The target is a PemK/MazF family toxin from a type II toxin-antitoxin system in Actinomycetes: MTVTVKRGEIWRACVPYNEDPANGKERFVVVLGASPQGREEDEVVLVAPITSFGDGGRCRNGDVPILNWRNVTGLNKASWIRARRVWGANPNALVGSSPAGSVETGTMDQVLATIAEFF

The starting binder is a nanobody: QVQLVESGGGLVQAGGSLRLSCAASGRTDISFITGWFRQAPGKEREFVAAIIWILEITYYADSVKGRFTISRDNAKNTVYLQMNSLKPEDTAVYYCAAKSAPSRGPTSPENYKYWGQGTQVTVSS

The predicted pose of the binder on its target:
């Protein structure tokens, strides 16, 4: 099944553990864009992880708040986009057939500005 | 395995223009950052410009802002550097470089994994 994604969409994705990359867990991510290479196996979706900063975590420079997180299916707490943790994912790592929601345009503008400033 | 091949270098008089090309072959996962660096004889390699491929976010060294434009052509897996209003101090070997994931910013050569062989740009008075 080919998954079609758009910038700003929030998806669950399988994210490998740092210390054990053969395993991982599902986390929410926001889609920043996709490579339009025309072959599914070569496609890359650029994503940033979403976090609520559970026990032991805290907001860092570059974390962007999702102001209307209550409108996103599955987000149960105030949540942030970790704009400095961008990576390329295989589209098949995205879970399900539809996104959990989308971030507001202003939030995405802030994410892109943070990426531009950080790098 | 990614191979980068630069082209478009040459001799041009001051005030002129050149367009450099960086063609990527192999895997297409150079999609995060492609950058241009240059090195004049006796000097260290310096950052010129970079683009985050998927996002089309661009970065420029202060010395080239307003004169150089980096762009991409997805259909050809190619990144371009349009160099206008060239000056003798732009004379250098220009290198294309790519990295597949962010860890640091686009301006330090040590952050890039893949490099081309370079193309000479010479700007005469």
């Amino acid at each position: 099944m080919t998954v079609t994604v758009k910038r700003g969409e929030i998806w669950r994705a399988c994210v490998p553990y740092n210390e054990d990359p053969a395993n991982g867990k599902e986390r929410f991510v926001v889609v920043l864009g996709a490579s339009p290479q025309g072959r599914e196996e070569d496609e890359v979706v650029l994503v940033a992880p979403i976090t609520s900063f559970g026990d032991g975590g805290r907001c860092r420079n570059g974390d962007v708040p999702i102001l209307n997180w209550r409108n996103v299916t599955g987000l149960n707490k105030a949540s942030w986009i970790r704009a400095r943790r961008v990576w390329g994912a295989n589209p098949n790592a995205l879970v399900g057939s539809s996104p959990a929601g989308s971030v507001e345009t202003g939030t995405m503008d802030q994410v892109l500005a943070t990426i531009a400033e950080f790098f | 395995q990614v191979q980068l091949v630069e082209s478009g270098g040459g001799l041009v008089q001051a005030g002129g223009s050149l367009r450099l090309s960086c063609a990527a072959s192999g895997r297409t996962d150079i999609s995060f950052i492609t950058g241009w660096f240059r090195q004049a004889p006796g000097k260290e390699r310096e950052f010129v410009a970079a683009i985050i491929w998927i996002l089309e976010i661009t970065y420029y060294a202060d010395s080239v802002k307003g004169r150089f434009t980096i762009s991409r052509d997805n259909a050809k897996n190619t990144v371009y550097l349009q160099m206008n209003s060239l000056k003798p101090e732009d004379t250098a070997v220009y290198y294309c470089a790519a990295k597949s994931a962010p860890s640091r910013g686009p301006t330090s050569p040590e952050n890039y994994k893949y490099w081309g062989q370079g193309t000479q740009v010479t700007v005469s008075s």

The site is largely hydrophobic, combining the toxin's strand residues L32, G33, A34 and L46, its helical L112, I115 and A116, and loop residues such as S35, V86 and F119. Numbering runs sequentially along each chain, with no antibody scheme. Nothing here rests on binding measurements: every structure and outcome is a prediction.

The nanobody's CDR2 loop makes much of the initial contact. Its I54 lies on the toxin's G33, A34, S35 and L46, its L55 bridges strand and helix, and its I57 and Y59 follow the helix. Binder F32 in CDR1 meets target L46, while binder P102 and P106 in CDR3 rest on target F119. Each variant is compared with the parent sequence, the best design so far.

Problem: What does I54T+G105L do to the binder?

Solution: The variant is inferior by the score and has no reliable pose. Threonine puts a hydroxyl where I54 lay against the toxin's A34 and L46, plausibly a poor exchange on a nonpolar surface. G105L also adds bulk near target F119, so either mutation could be responsible.

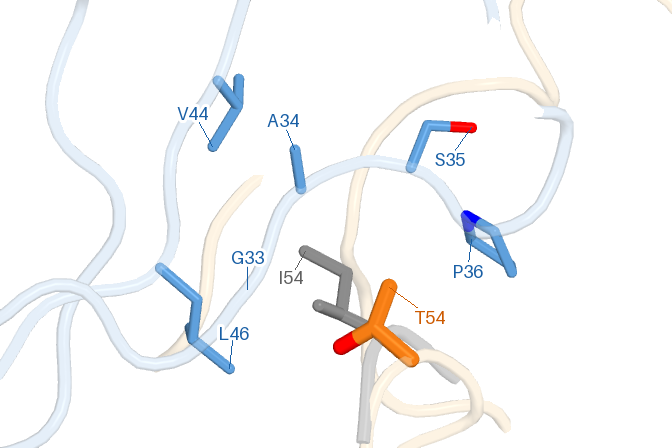
I54T beside target G33, A34, S35 and L46, with the old side chain gray, the new one orange and target residues blue. Each close-up shows one of several predicted models, with close polar atoms joined by dashes; the text follows the consensus of the predictions, so the two can differ.

Problem: How does I54F+R104L fare?

Solution: It is inferior by the score, and its placement is uncertain. Phenylalanine keeps position 54 hydrophobic, but its ring may fit the strand less well than isoleucine. The accompanying mutation removes a CDR3 charge that only grazed target F119.

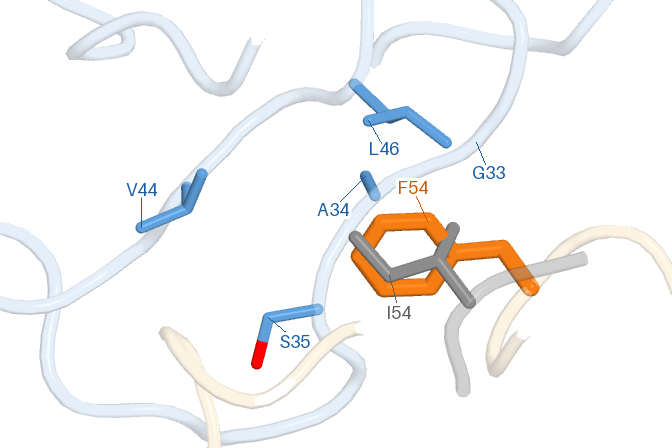
I54F with target G33, A34, S35, V44 and L46.

Problem: What comes of W53Y+I54W?

Solution: By the score this pair is inferior, and no dependable pose emerges. Binder W53 had no consistent target contact to lose, whereas I54 lay directly on the strand. That casts suspicion on the bulky tryptophan at 54, without isolating it.

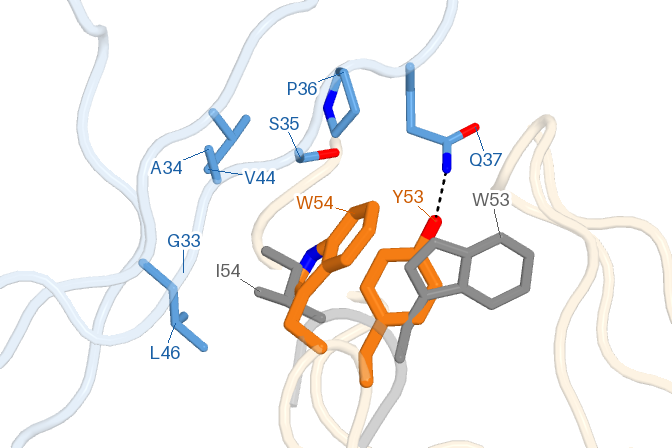
W53Y+I54W near target G33 through Q37, V44 and L46.

Problem: What happens with F32W+L55V?

Solution: The variant is about level by the score, so the parent sequence stays. Binder W32 rests on target L46 as the phenylalanine did. Valine at 55 keeps the toxin's L32, L46 and L112 but no longer reaches I115. A shorter branched hydrophobe seems tolerable, at least in this pairing.

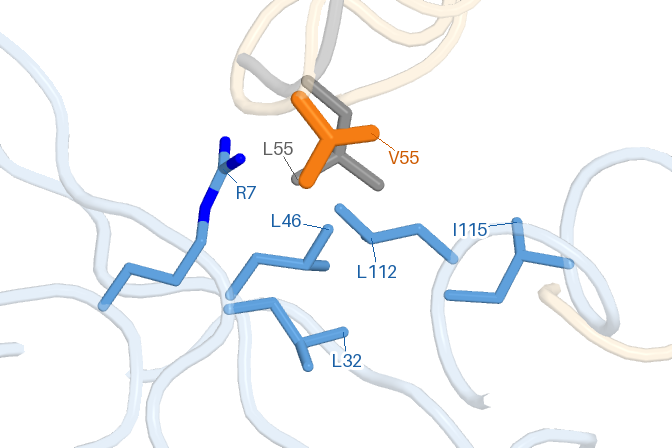
L55V among target L32, L46, L112 and I115.

Problem: Where does S31F+L55P land?

Solution: It is far inferior by the score and cannot be placed with confidence. Proline restricts the CDR2 backbone and lacks the reach with which leucine spanned target L32, L46, L112 and I115. This seems the likelier cause, since binder S31 in CDR1 had no stable contact.

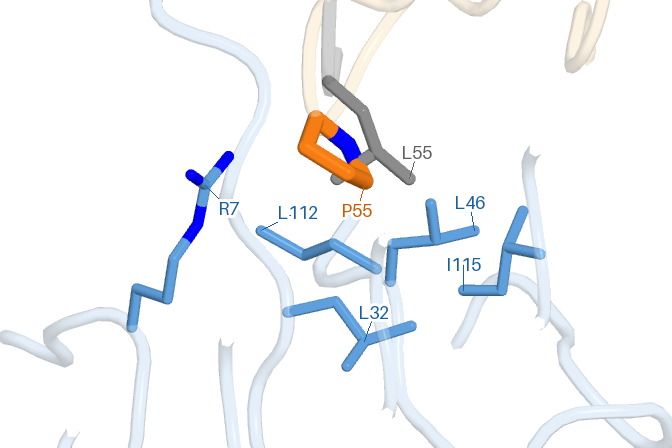
L55P laid onto the parent's pose, with target L32, L46, L112 and I115.

Problem: How does Y59D+R104K compare?

Solution: The score is essentially unchanged, and neither mutation is kept. Aspartate at 59 still touches target F119 but gives up the tyrosine's contact with A116 and its hydrogen bond to the I115 backbone. Lysine at 104 finds no lasting partner. The pose shifts, with binder I57 trading target L112 for F119, which may offset the losses.

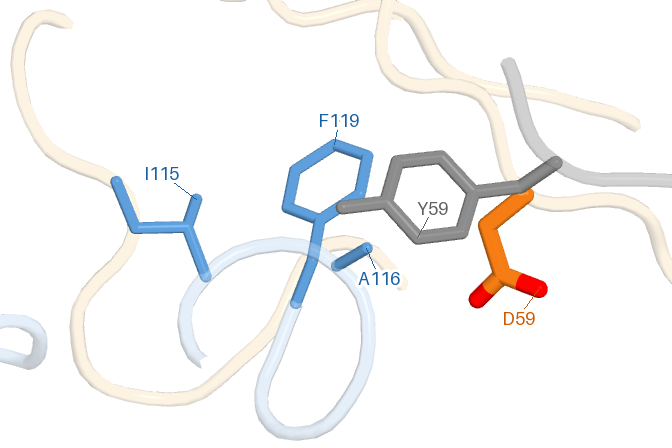
Y59D next to target I115, A116 and F119.

Problem: What is the effect of L55W+G105A?

Solution: The result is far inferior by the score, with its pose unresolved. Tryptophan may be too large for the space L55 fills between the toxin's strands and helix. Alanine at 105, near target F119, could also restrict a CDR3 conformation that glycine allows.

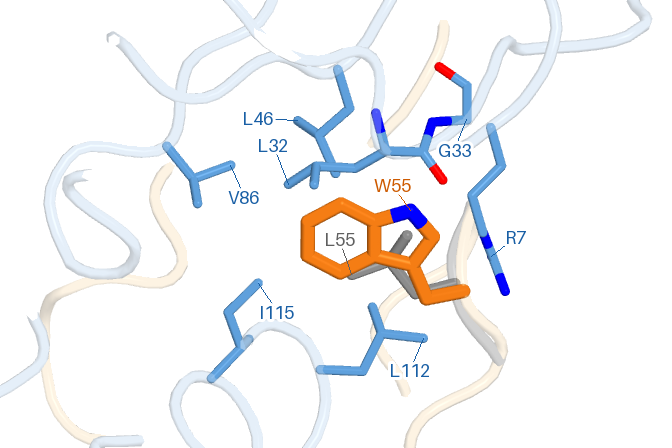
L55W overlaid on the parent's pose, with target L32, L46, V86, L112 and I115.

Problem: What does Y59D+P106A bring?

Solution: It is superior by the score and becomes the parent sequence. Both new side chains touch target F119, and in a shifted pose the binder's I33, A50 and I57 gather against that ring too. The tyrosine's hydrogen bond goes, as does the contact of binder L55 with target L112.

Fuller hydrophobic enclosure of F119 may outweigh those losses. Since Y59D gave no gain alongside R104K, removing the rigid proline may be what helps, though P106A is never tested alone.

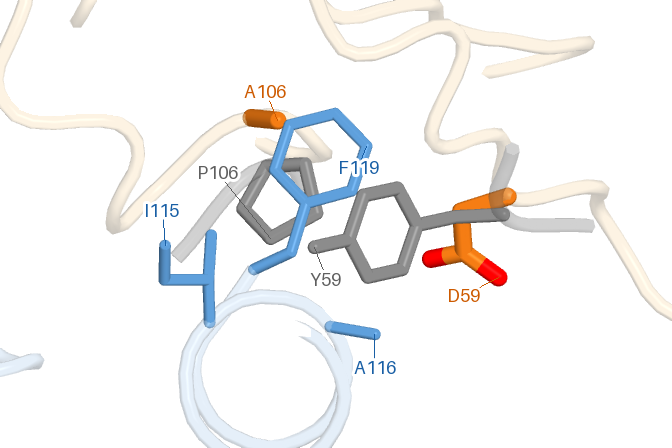
Y59D+P106A with target I115, A116 and F119.

Problem: How does the binder respond to I54V+P102E?

Solution: The variant is inferior by the score. Valine, one carbon shorter, holds target G33 and A34 but loses S35 and L46. Glutamate at 102 only brushes target V86, as proline did, and binder L55 regains target L112. Thinner packing at 54 is a plausible cause, although the new charge may contribute.

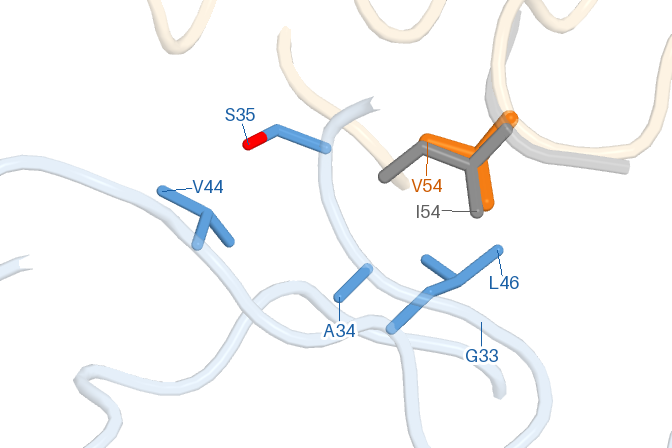
I54V beside target G33, A34, S35 and L46.

Problem: What follows from L55M+I57F?

Solution: This pair is inferior by a wide margin on the score and yields no trustworthy pose. In the parent, L55 meets target L32, L46 and I115, and I57 meets I115, A116 and F119. Flexible methionine and flat phenylalanine are both hydrophobic, which suggests that shape matters at one or both positions.

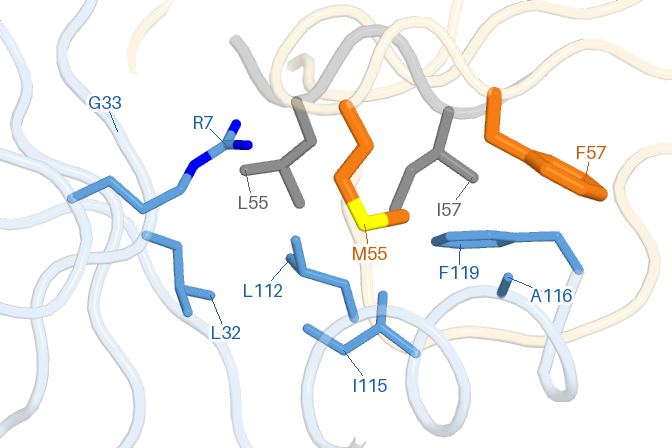
L55M+I57F with target L32, L112, I115, A116 and F119.

Problem: What about R27Y+I57Y?

Solution: By the score it is far inferior, and the binding arrangement is unclear. Binder R27 only skimmed target D42, though losing its positive charge could matter. I57 was more closely engaged, and a tyrosine ring may crowd the toxin's I115, A116 and F119.

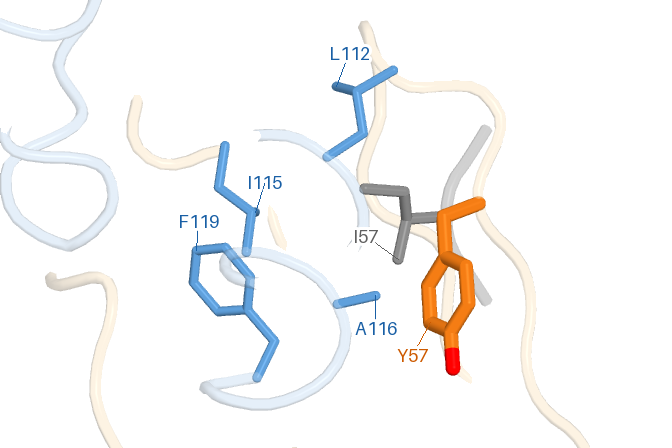
I57Y near target L112, I115, A116 and F119.

Problem: How does I52F+I54N turn out?

Solution: It proves far inferior by the score, without a credible pose. Asparagine brings a polar amide to the strand patch that isoleucine covered. Meanwhile binder I52 rests on target F119 in the parent, so enlarging it may disturb a second part of the interface.

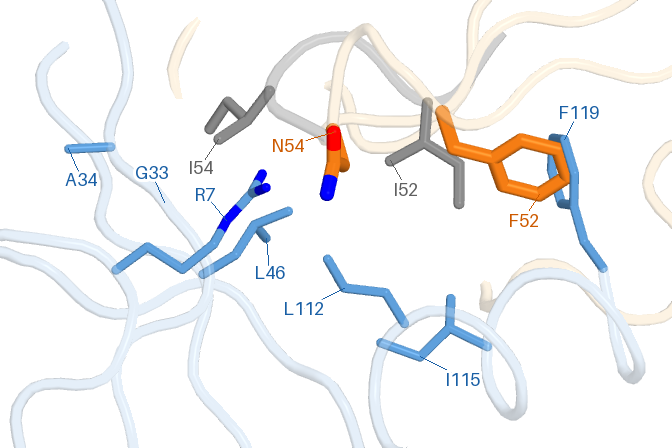
I52F+I54N laid onto the parent's pose, with target G33, A34, L46 and F119.

Problem: Where does I33L+I57K stand?

Solution: The variant is far inferior by the score, and its position on the toxin is in doubt. Both original isoleucines touch target F119. Leucine changes the branching at 33, while lysine brings a charge toward the toxin's nonpolar I115 and A116, where burying it is likely to be costly.

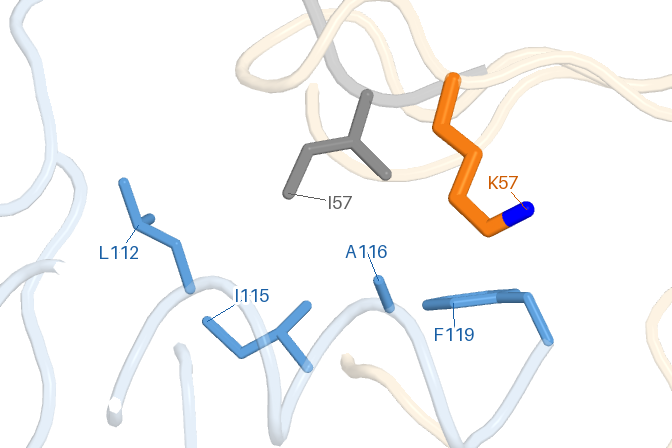
I57K with target L112, I115, A116 and F119.

Problem: What does G26R+L55T do?

Solution: It comes out far inferior by the score, with no settled pose. Binder G26 had no regular contact, which points toward position 55. Threonine resembles the tolerated valine in size, so its hydroxyl may be the trouble among target L32, L46 and I115. However, those two variants differ in parent and partner mutation.

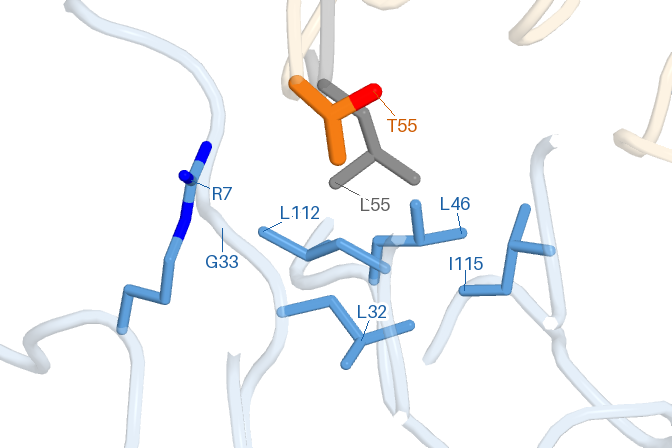
L55T among target L32, L46, L112 and I115.

Problem: How does I30Y+W53Y fare?

Solution: This variant is superior by the score, and both mutations enter the parent sequence. Where I30 had no persistent contact, tyrosine lies against target V44, G88, A89 and N90. Binder Y53 lightly touches target S35, P36 and V44. Elsewhere, binder F32 exchanges target V44 for V86 and W87, and binder L55 recovers target L112.

A ring with a polar tip plausibly suits the mixed surface that Y30 reaches, though the two mutations share the credit. The result also suggests that I54W was the burden in the earlier W53Y variant.

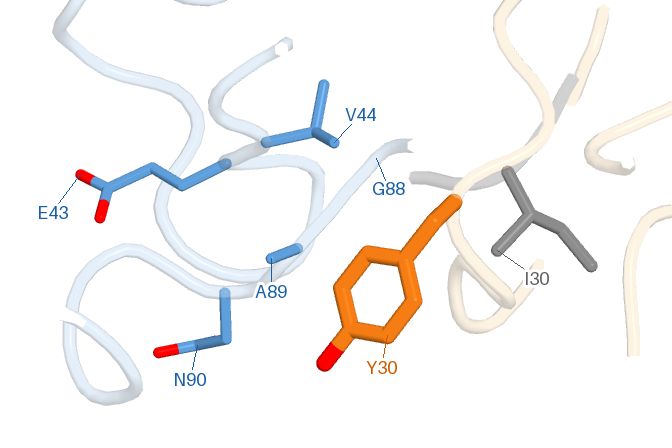
I30Y beside target V44, G88, A89 and N90.

Problem: What happens with D29S+D59Y?

Solution: It is superior by the score and is carried forward. The restored Y59 lies on target A116 and F119, now hydrogen bonding to the backbone of A116 instead of I115. Binder S29 grazes target R39 and D42, and removing the aspartate may ease repulsion from D42. Either mutation could drive the gain.

The pose also shifts. Binder Y53 and framework R72 settle on target P36, and binder F32 swaps target W87 for F119. Binder Y30 and I33 let go of target G88 and F119, respectively.

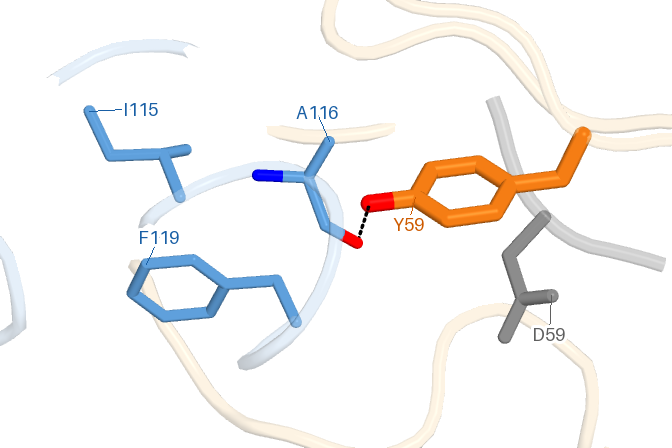
D59Y with target I115, A116 and F119.

The best design overall carries D29S+I30Y+W53Y+P106A, is far superior to the start by the score, and has a confidently predicted interface: QVQLVESGGGLVQAGGSLRLSCAASGRTSYSFITGWFRQAPGKEREFVAAIIYILEITYYADSVKGRFTISRDNAKNTVYLQMNSLKPEDTAVYYCAAKSAPSRGATSPENYKYWGQGTQVTVSS

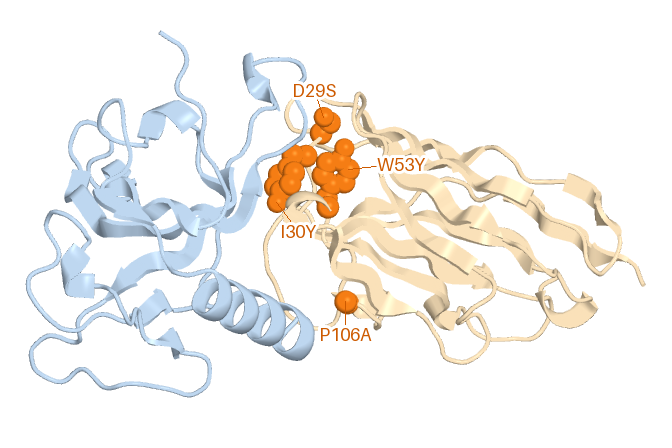
The whole final complex, with the target pale blue, the binder pale orange and side chains that differ from the start as orange spheres.

For this toxin, the predictions favor a core of branched hydrophobic side chains in CDR2. That means isoleucine at 54 over target G33, A34, S35, V44 and L46, leucine at 55 between strand and helix, and isoleucine at 57 against target A116. Around that core they favor tyrosines: Y30 on target V44, Y53 on target P36, and Y59 both packing and hydrogen bonding at target A116.

They also favor surrounding the toxin's F119, which meets binder F32, Y59 and P102 in the final model. Alanine at 106 makes a backbone-to-backbone hydrogen bond with F119 and, unlike proline, has an amide hydrogen to offer. Binder R104 bonds to the backbone of neighboring F118.

The changes to avoid are polar or aromatic side chains at 54, 55 and 57, proline at 55, and probably shortening at 54. Because every mutation is tested with a partner, these predicted preferences are best supported where several variants agree.